A lone tryptophan, set on a helix rich in glutamate, marks the site studied here on a CBS domain-containing protein from Nitrososphaerota. The design was a helical minibinder of 64 residues. All structures and all changes in binding came from prediction, with nothing measured.

Target sequence: MGSTFVNQFMNKNVLTADKSTSLQEAAQSMTKLNVGCVIVTENAKPIGIITERDFVTKVAAEGRPLFTEISEVMSSPLITIEPGETVWEASEMMREELIHKLPVKENDKIVGIITTTDIVKISSVGSDSEMRRICDQILLRMRD

Starting binder: PRWLHIRYARHRLLPIAREAKATGDYDKARRLVEALNAEFYAKVGDSEAFERVLQSVIERVEQE

Predicted starting complex, target first:
Amino acid sequence: MGSTFVNQFMNKNVLTADKSTSLQEAAQSMTKLNVGCVIVTENAKPIGIITERDFVTKVAAEGRPLFTEISEVMSSPLITIEPGETVWEASEMMREELIHKLPVKENDKIVGIITTTDIVKISSVGSDSEMRRICDQILLRMRD
Amino acid sequence: PRWLHIRYARHRLLPIAREAKATGDYDKARRLVEALNAEFYAKVGDSEAFERVLQSVIERVEQE
Repeated sequence: MGSTFVNQFMNKNVLTADKSTSLQEAAQSMTKLNVGCVIVTENAKPIGIITERDFVTKVAAEGRPLFTEISEVMSSPLITIEPGETVWEASEMMREELIHKLPVKENDKIVGIITTTDIVKISSVGSDSEMRRICDQILLRMRD
Repeated sequence: PRWLHIRYARHRLLPIAREAKATGDYDKARRLVEALNAEFYAKVGDSEAFERVLQSVIERVEQE
């Protein structure tokens, strides 16, 4: 198989928290679970994301109190990818949106996170000329 | 953004590939794919990107 799909390499350890969760509580959960982000939910529906970088840039640097609700500093709307989309598509999204963590959504639930670090590890195994040859053969098969 | 066009192309190609697999009518699928390729190129200007999407769609459908 020539394509590398998101569901093959995503991290399934996803931390979610309701929009009214405090920054302190979210940070404690991130530390306990050793994860770099929290998916913010409203009525169990994913609406945003907050990352370790947000704690530096939007919380500590701005002097926000830790009782602040995570929905006040989260990134929204949530930009997501599906499990059956490719790692290449994930990299295009990350580059264009200037993000490093991309939630994977299926049926209105976040089922994983894929990161720039994950993509770097995957991309070390292929070459551009081999991919072009594979595409050409697939197109020929479509003709026949 | 460019990734939206890529996602749109995937959504358009999936049902075409599924129907081709189910019916064996690859001539119809080829014509529809060629039309989508032209549409994608007019918007994005990158035929290699379309080929990558097409490859991934074919591979996904073959695994289903």

The binder's first helix lay against the target's Trp88 and the acidic surface around it, while its third helix reached both Trp88 and the target's N-terminal loop. Each trial mutated the current lead, initially the starting binder, and was compared with it.

The first trial put glycine in place of the binder's Arg52, which packed against the target's Trp88, and valine in place of Arg60, which rested on the target's Phe5. The variant ranked far lower. No reliable binding arrangement emerged; lost packing and a helix loosened by glycine were both plausible causes.

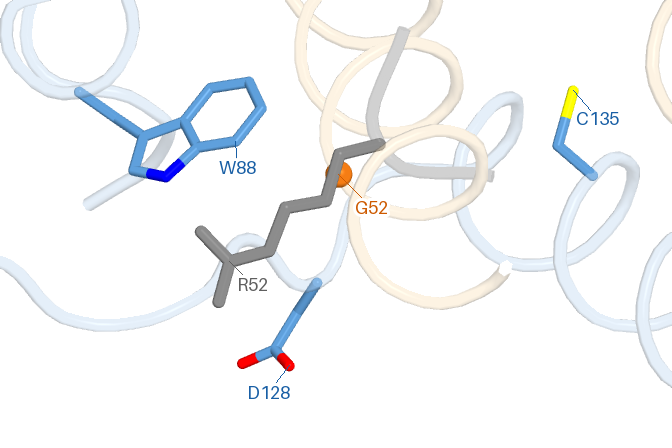
Glycine in place of Arg52, with the old side chain gray, the new residue orange and the target's Trp88, Asp128 and Cys135 blue. Only one of the repeated predictions is pictured each time, with dashes for its possible hydrogen bonds; the text goes by what most predictions agree on, which may be fewer bonds.

Trial 2 tested serine in place of Ile6, which lay against the target's Trp88 and Glu89. This mutation was predicted to be strongly deleterious. The binder could not be placed with confidence, suggesting that a small polar group was a poor substitute for hydrocarbon beside the indole ring.

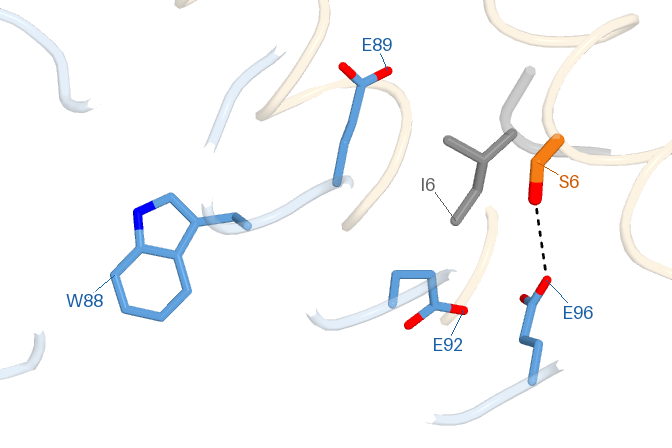
Serine in place of Ile6, with the target's Trp88, Glu89, Glu92 and Glu96.

In trial 3, phenylalanine stood in place of Trp3 and isoleucine in place of Gln55. Trp3 had packed on the target's Ile79, Met93, Glu96 and Glu97, hydrogen bonding to both glutamates, and Gln55 had touched the target's Ile134. The pair ranked far lower, and its position on the target was uncertain. Phenylalanine lacks the indole's hydrogen-bond donor, which may have mattered, although neither mutation was tested alone.

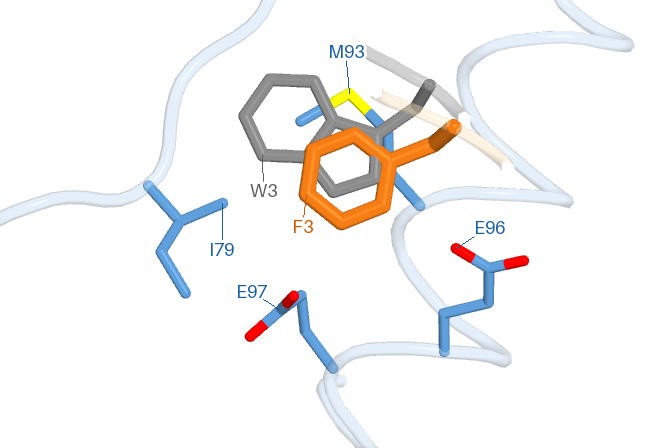
Phenylalanine in place of Trp3, with the target's Ile79, Met93, Glu96 and Glu97.

Trial 4 combined tyrosine in place of Arg7 with proline in place of Ala49. The arginine had bonded to the target's Thr80 backbone and paired with Glu85, while the alanine sat against the target's Trp88. The prediction was strongly deleterious, with no dependable complex. Either the lost charge or a proline distorting the third helix could have been responsible.

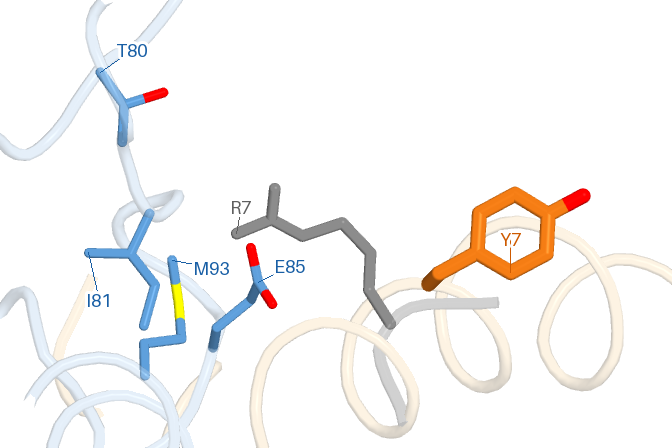
Tyrosine in place of Arg7, overlaid on the earlier pose, with the target's Thr80, Ile81, Glu85 and Met93.

Trial 5 introduced glutamate in place of Asp27, a second-helix residue with no steady target contact, and glutamine in place of Arg60, the neighbor of the target's Phe5. This design ranked higher and became the current lead. Glu27 stayed out of contact and Gln60 kept the packing on Phe5. The binder shifted, gaining hydrogen bonds from its His11 to the target's Glu82 and from its Gln55 to the target's Met1 backbone. These may explain the improvement, which could not be assigned to one mutation.

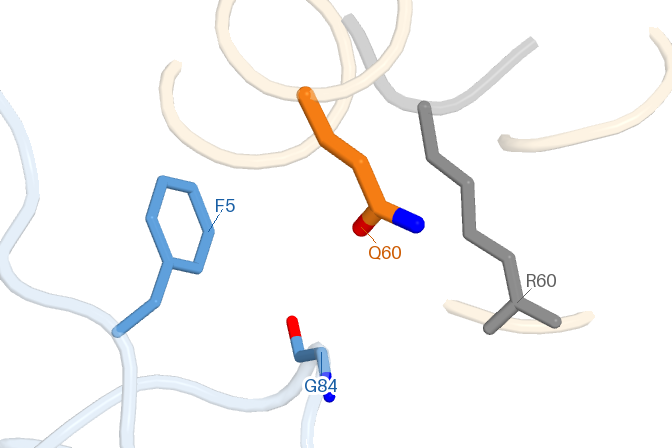
Glutamine in place of Arg60, with the target's Phe5 and Gly84.

Trial 6 used aspartate in place of Arg10, which packed on the target's Glu85 and now formed a salt bridge with Glu89, and tyrosine in place of Ala49, beside the target's Trp88. The result ranked far below the current lead, without a trustworthy pose. Aspartate would probably be repelled by the glutamates, and tyrosine may have been too bulky.

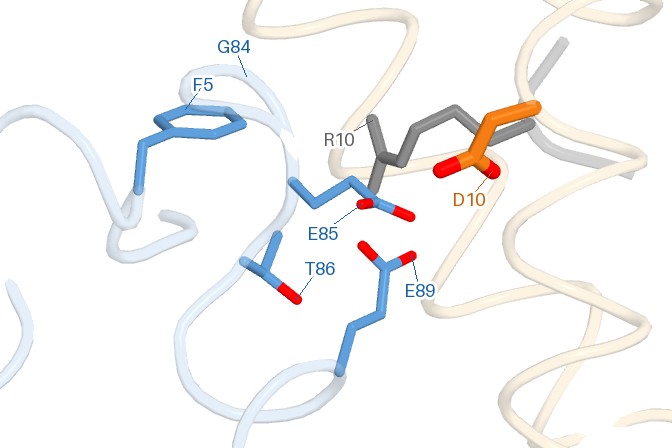
Aspartate in place of Arg10, overlaid on the earlier pose, with the target's Phe5, Gly84, Glu85, Thr86 and Glu89.

Trial 7 placed aspartate at two positions: in place of Glu34, which touched the target's Met142, and in place of Gln55, bonded to the target's Met1 backbone. The combination was predicted to be beneficial and was carried forward. The binder shifted again, and neither aspartate made a lasting target contact. The old contacts appeared dispensable, but the gain itself was unexplained.

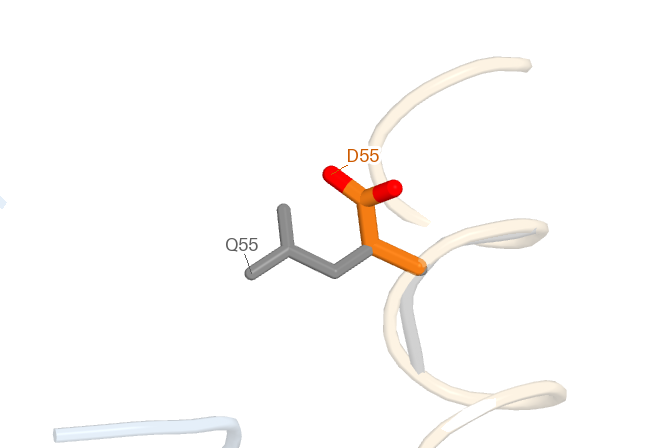
Aspartate in place of Gln55, with the old binder overlaid on the new pose and no target residue close enough to draw.

Trial 8 paired histidine in place of Arg2 with asparagine in place of Ile6. Arg2 had formed a salt bridge with the target's Glu92, near the like-charged Arg95, and met Glu96 through packing and a backbone hydrogen bond; Ile6 lay on the target's Trp88 and Glu89. The variant ranked much lower. His2 kept only the backbone bond, and Asn6 hardly reached its partners. In the shifted pose, the binder's His11 packed on the target's Glu82, but its Ala49 and Val53 left Trp88 and its Arg10 lost Glu89. Reduced charge and reduced hydrophobic cover may both have contributed.

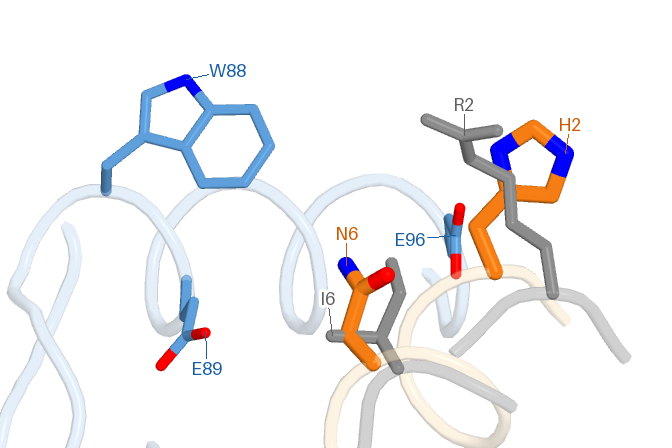
Histidine in place of Arg2 and asparagine in place of Ile6, with the old binder overlaid on the new pose and the target's Trp88, Glu89 and Glu96.

Trial 9 examined leucine in place of Ile6, still against the target's Trp88 and Glu89. It ranked higher, giving a new current lead. Leu6 packed on Trp88 and Glu92. The binder's Arg7 gained packing and a salt bridge with the target's Glu82, and its Arg10 bonded to the target's Gly84 backbone, although its Val53 drew away from Trp88. Leucine matches isoleucine in size but branches farther from the backbone, which probably seated the helix better.

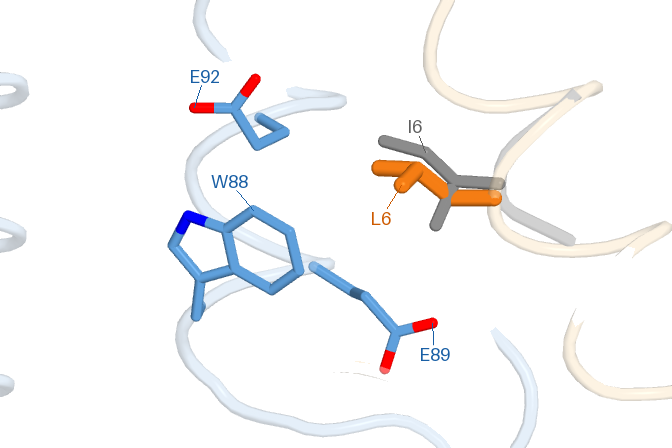
Leucine in place of Ile6, with the target's Trp88, Glu89 and Glu92.

Trial 10 put proline in place of Arg2, the partner of the target's Glu92 and Glu96. The change was predicted to be highly deleterious. Pro2 still touched Glu96, but the salt bridge and backbone hydrogen bond disappeared, and the binder's Leu6 lost Glu92. Proline has neither a charge nor a backbone NH, which likely accounted for the drop.

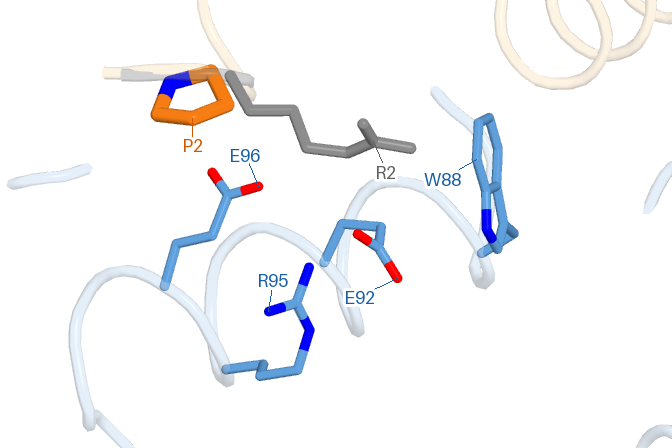
Proline in place of Arg2, with the target's Trp88, Glu92, Arg95 and Glu96.

Trial 11 tested tyrosine in place of Trp3, then against the target's Met93, Glu96 and Glu97, and glycine in place of Ser56, which packed on the target's Phe5. A far lower ranking followed. Tyr3 reproduced the tryptophan's contacts, whereas Gly56 only grazed the target's Ser3, Phe5 and Thr86. As the pose moved, the binder's Arg7 traded the target's Glu82 for Met93, and its Arg10 traded Gly84 for Glu82. The smaller ring or the flexible glycine could have unsettled the fit.

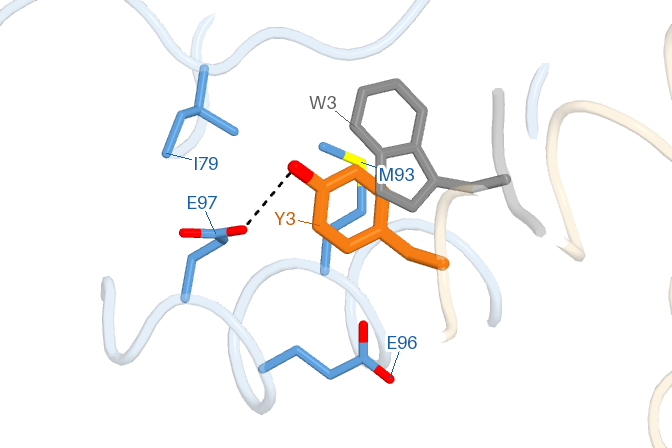
Tyrosine in place of Trp3, with the target's Ile79, Met93, Glu96 and Glu97.

Trial 12 had arginine in place of Pro1, which scarcely touched the target's Glu96 and Glu97, and phenylalanine in place of Leu6, on the target's Trp88 and Glu92. The design ranked lower. Arg1 nevertheless packed and formed a salt bridge with Glu97, and Phe6 reached Trp88, Glu89 and Glu92. These added contacts did not account for the decline.

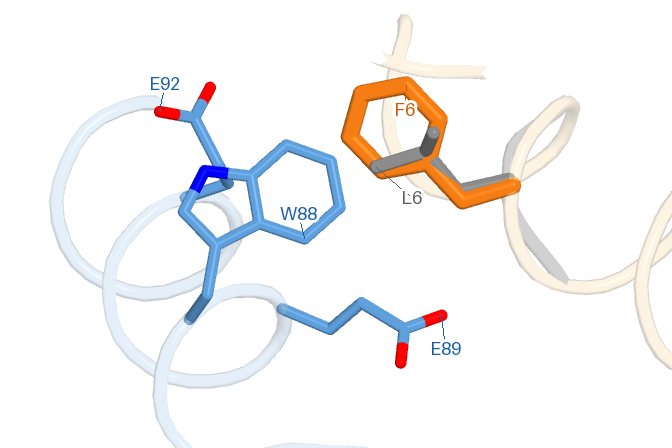
Phenylalanine in place of Leu6, with the old binder overlaid on the new pose and the target's Trp88, Glu89 and Glu92.

Trial 13 introduced histidine in place of Arg52, which lay on the target's Trp88 and by then paired with Glu130, close to the like-charged Arg133. The mutation was predicted to be neutral and was not adopted. His52 kept Trp88 and packed and hydrogen bonded with the target's Thr86, while the binder's Ala49 lost Trp88. The new contacts, perhaps with relief from repulsion, seemed to offset the losses.

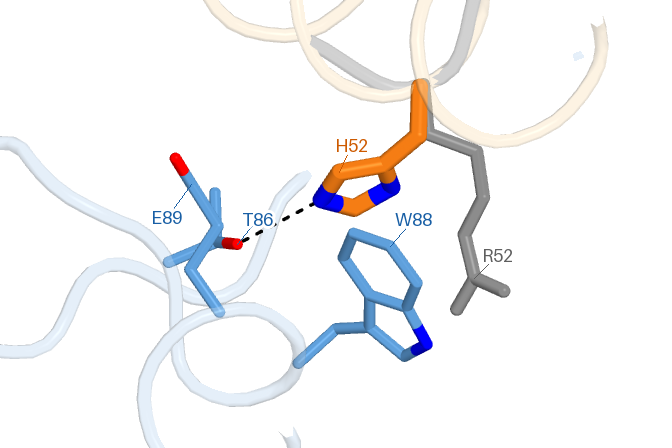
Histidine in place of Arg52, with the old binder overlaid on the new pose and the target's Thr86, Trp88 and Glu89.

Trial 14 tried isoleucine in place of Ala49, against the target's Trp88. It ranked far lower. Ile49 still packed on the ring, but the binder's Leu6 lost the target's Glu92 and its Arg7 lost Glu82. The extra bulk probably disturbed the seating of the first helix.

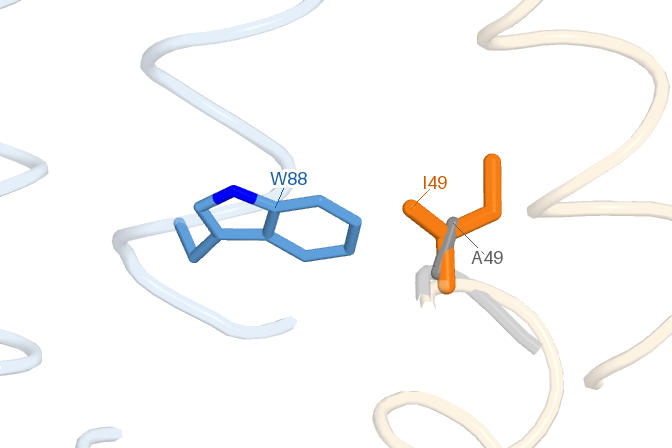
Isoleucine in place of Ala49, with the target's Trp88.

Trial 15 combined tyrosine in place of Trp3, beside the target's Met93, Glu96 and Glu97, with valine in place of Leu6, on the target's Trp88 and Glu92. Together they were predicted to be strongly deleterious. Tyr3 kept its hydrogen bonds but stopped packing on Glu96, and Val6 touched only the target's Glu89. The binder's Arg2 lost its bonds to Glu92 and Glu96, and its Arg7 no longer packed on the target's Glu82. Two smaller side chains apparently filled this surface poorly.

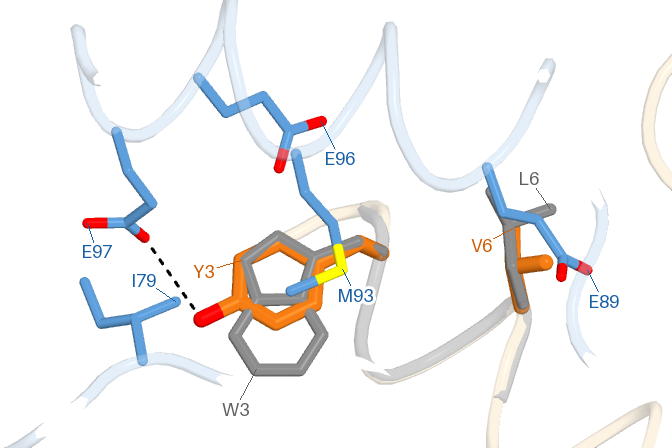
Tyrosine in place of Trp3 and valine in place of Leu6, with the old binder overlaid on the new pose and the target's Ile79, Glu89, Met93, Glu96 and Glu97.

Trial 16 used leucine in place of Val53, barely in reach of the target's Trp88 and Glu89, and asparagine in place of Glu59, which packed on the target's Gly2 and Ser3 and bonded to the serine's backbone and side chain. The variant ranked lower. Leu53 remained marginal, and Asn59 kept only the side-chain bond. The binder's Ser56 left the target's Phe5, and its Arg10 lost the target's Gly84. Asparagine may have been too short to hold the N-terminal loop.

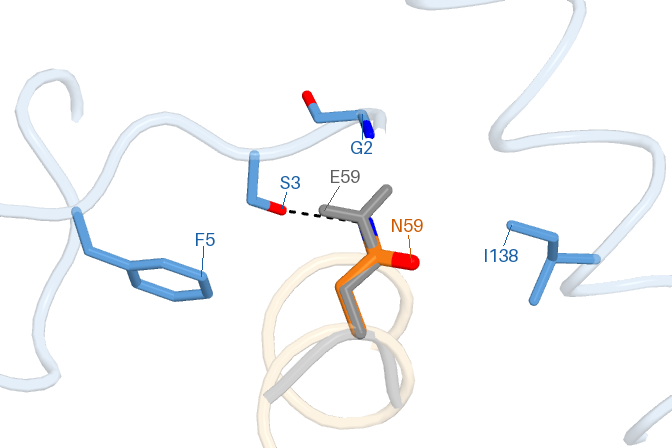
Asparagine in place of Glu59, with the old binder overlaid on the new pose and the target's Gly2, Ser3, Phe5 and Ile138.

The best design was that of trial 9, carrying Leu6, Glu27, Asp34, Asp55 and Gln60. It ranked far higher than the starting binder, and its interface was predicted with confidence.

Final binder: PRWLHLRYARHRLLPIAREAKATGDYEKARRLVDALNAEFYAKVGDSEAFERVLDSVIEQVEQE

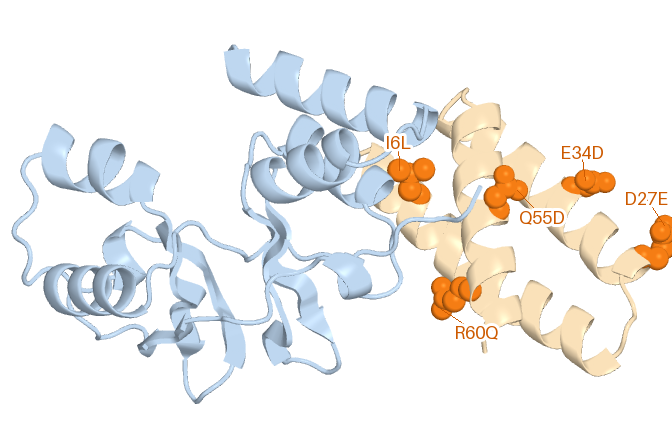
The final complex, with the target pale blue, the binder pale orange and the side chains that differ from the start as orange spheres.

Overall, the predictions favored a binder that fitted closely around the target's Trp88, with leucine at position 6, a small alanine at 49, and arginine or histidine at 52. They favored arginines at binder positions 2, 7 and 10 to meet the target's Glu82, Glu85, Glu89 and Glu92, with His11 also bonding to Glu82. The binder's Trp3 supplied a broad ring and a hydrogen-bond donor at the target's Met93, Glu96 and Glu97, while its Ser56, Glu59 and Gln60 held the N-terminal loop. The clearest things to avoid, each tested alone, were serine at position 6, proline at 2 and isoleucine at 49. Smaller rings at 3, loss of arginine at 7 or 10, glycine in the third helix and a shorter side chain at 59 were also disfavored, though only in combination with other mutations.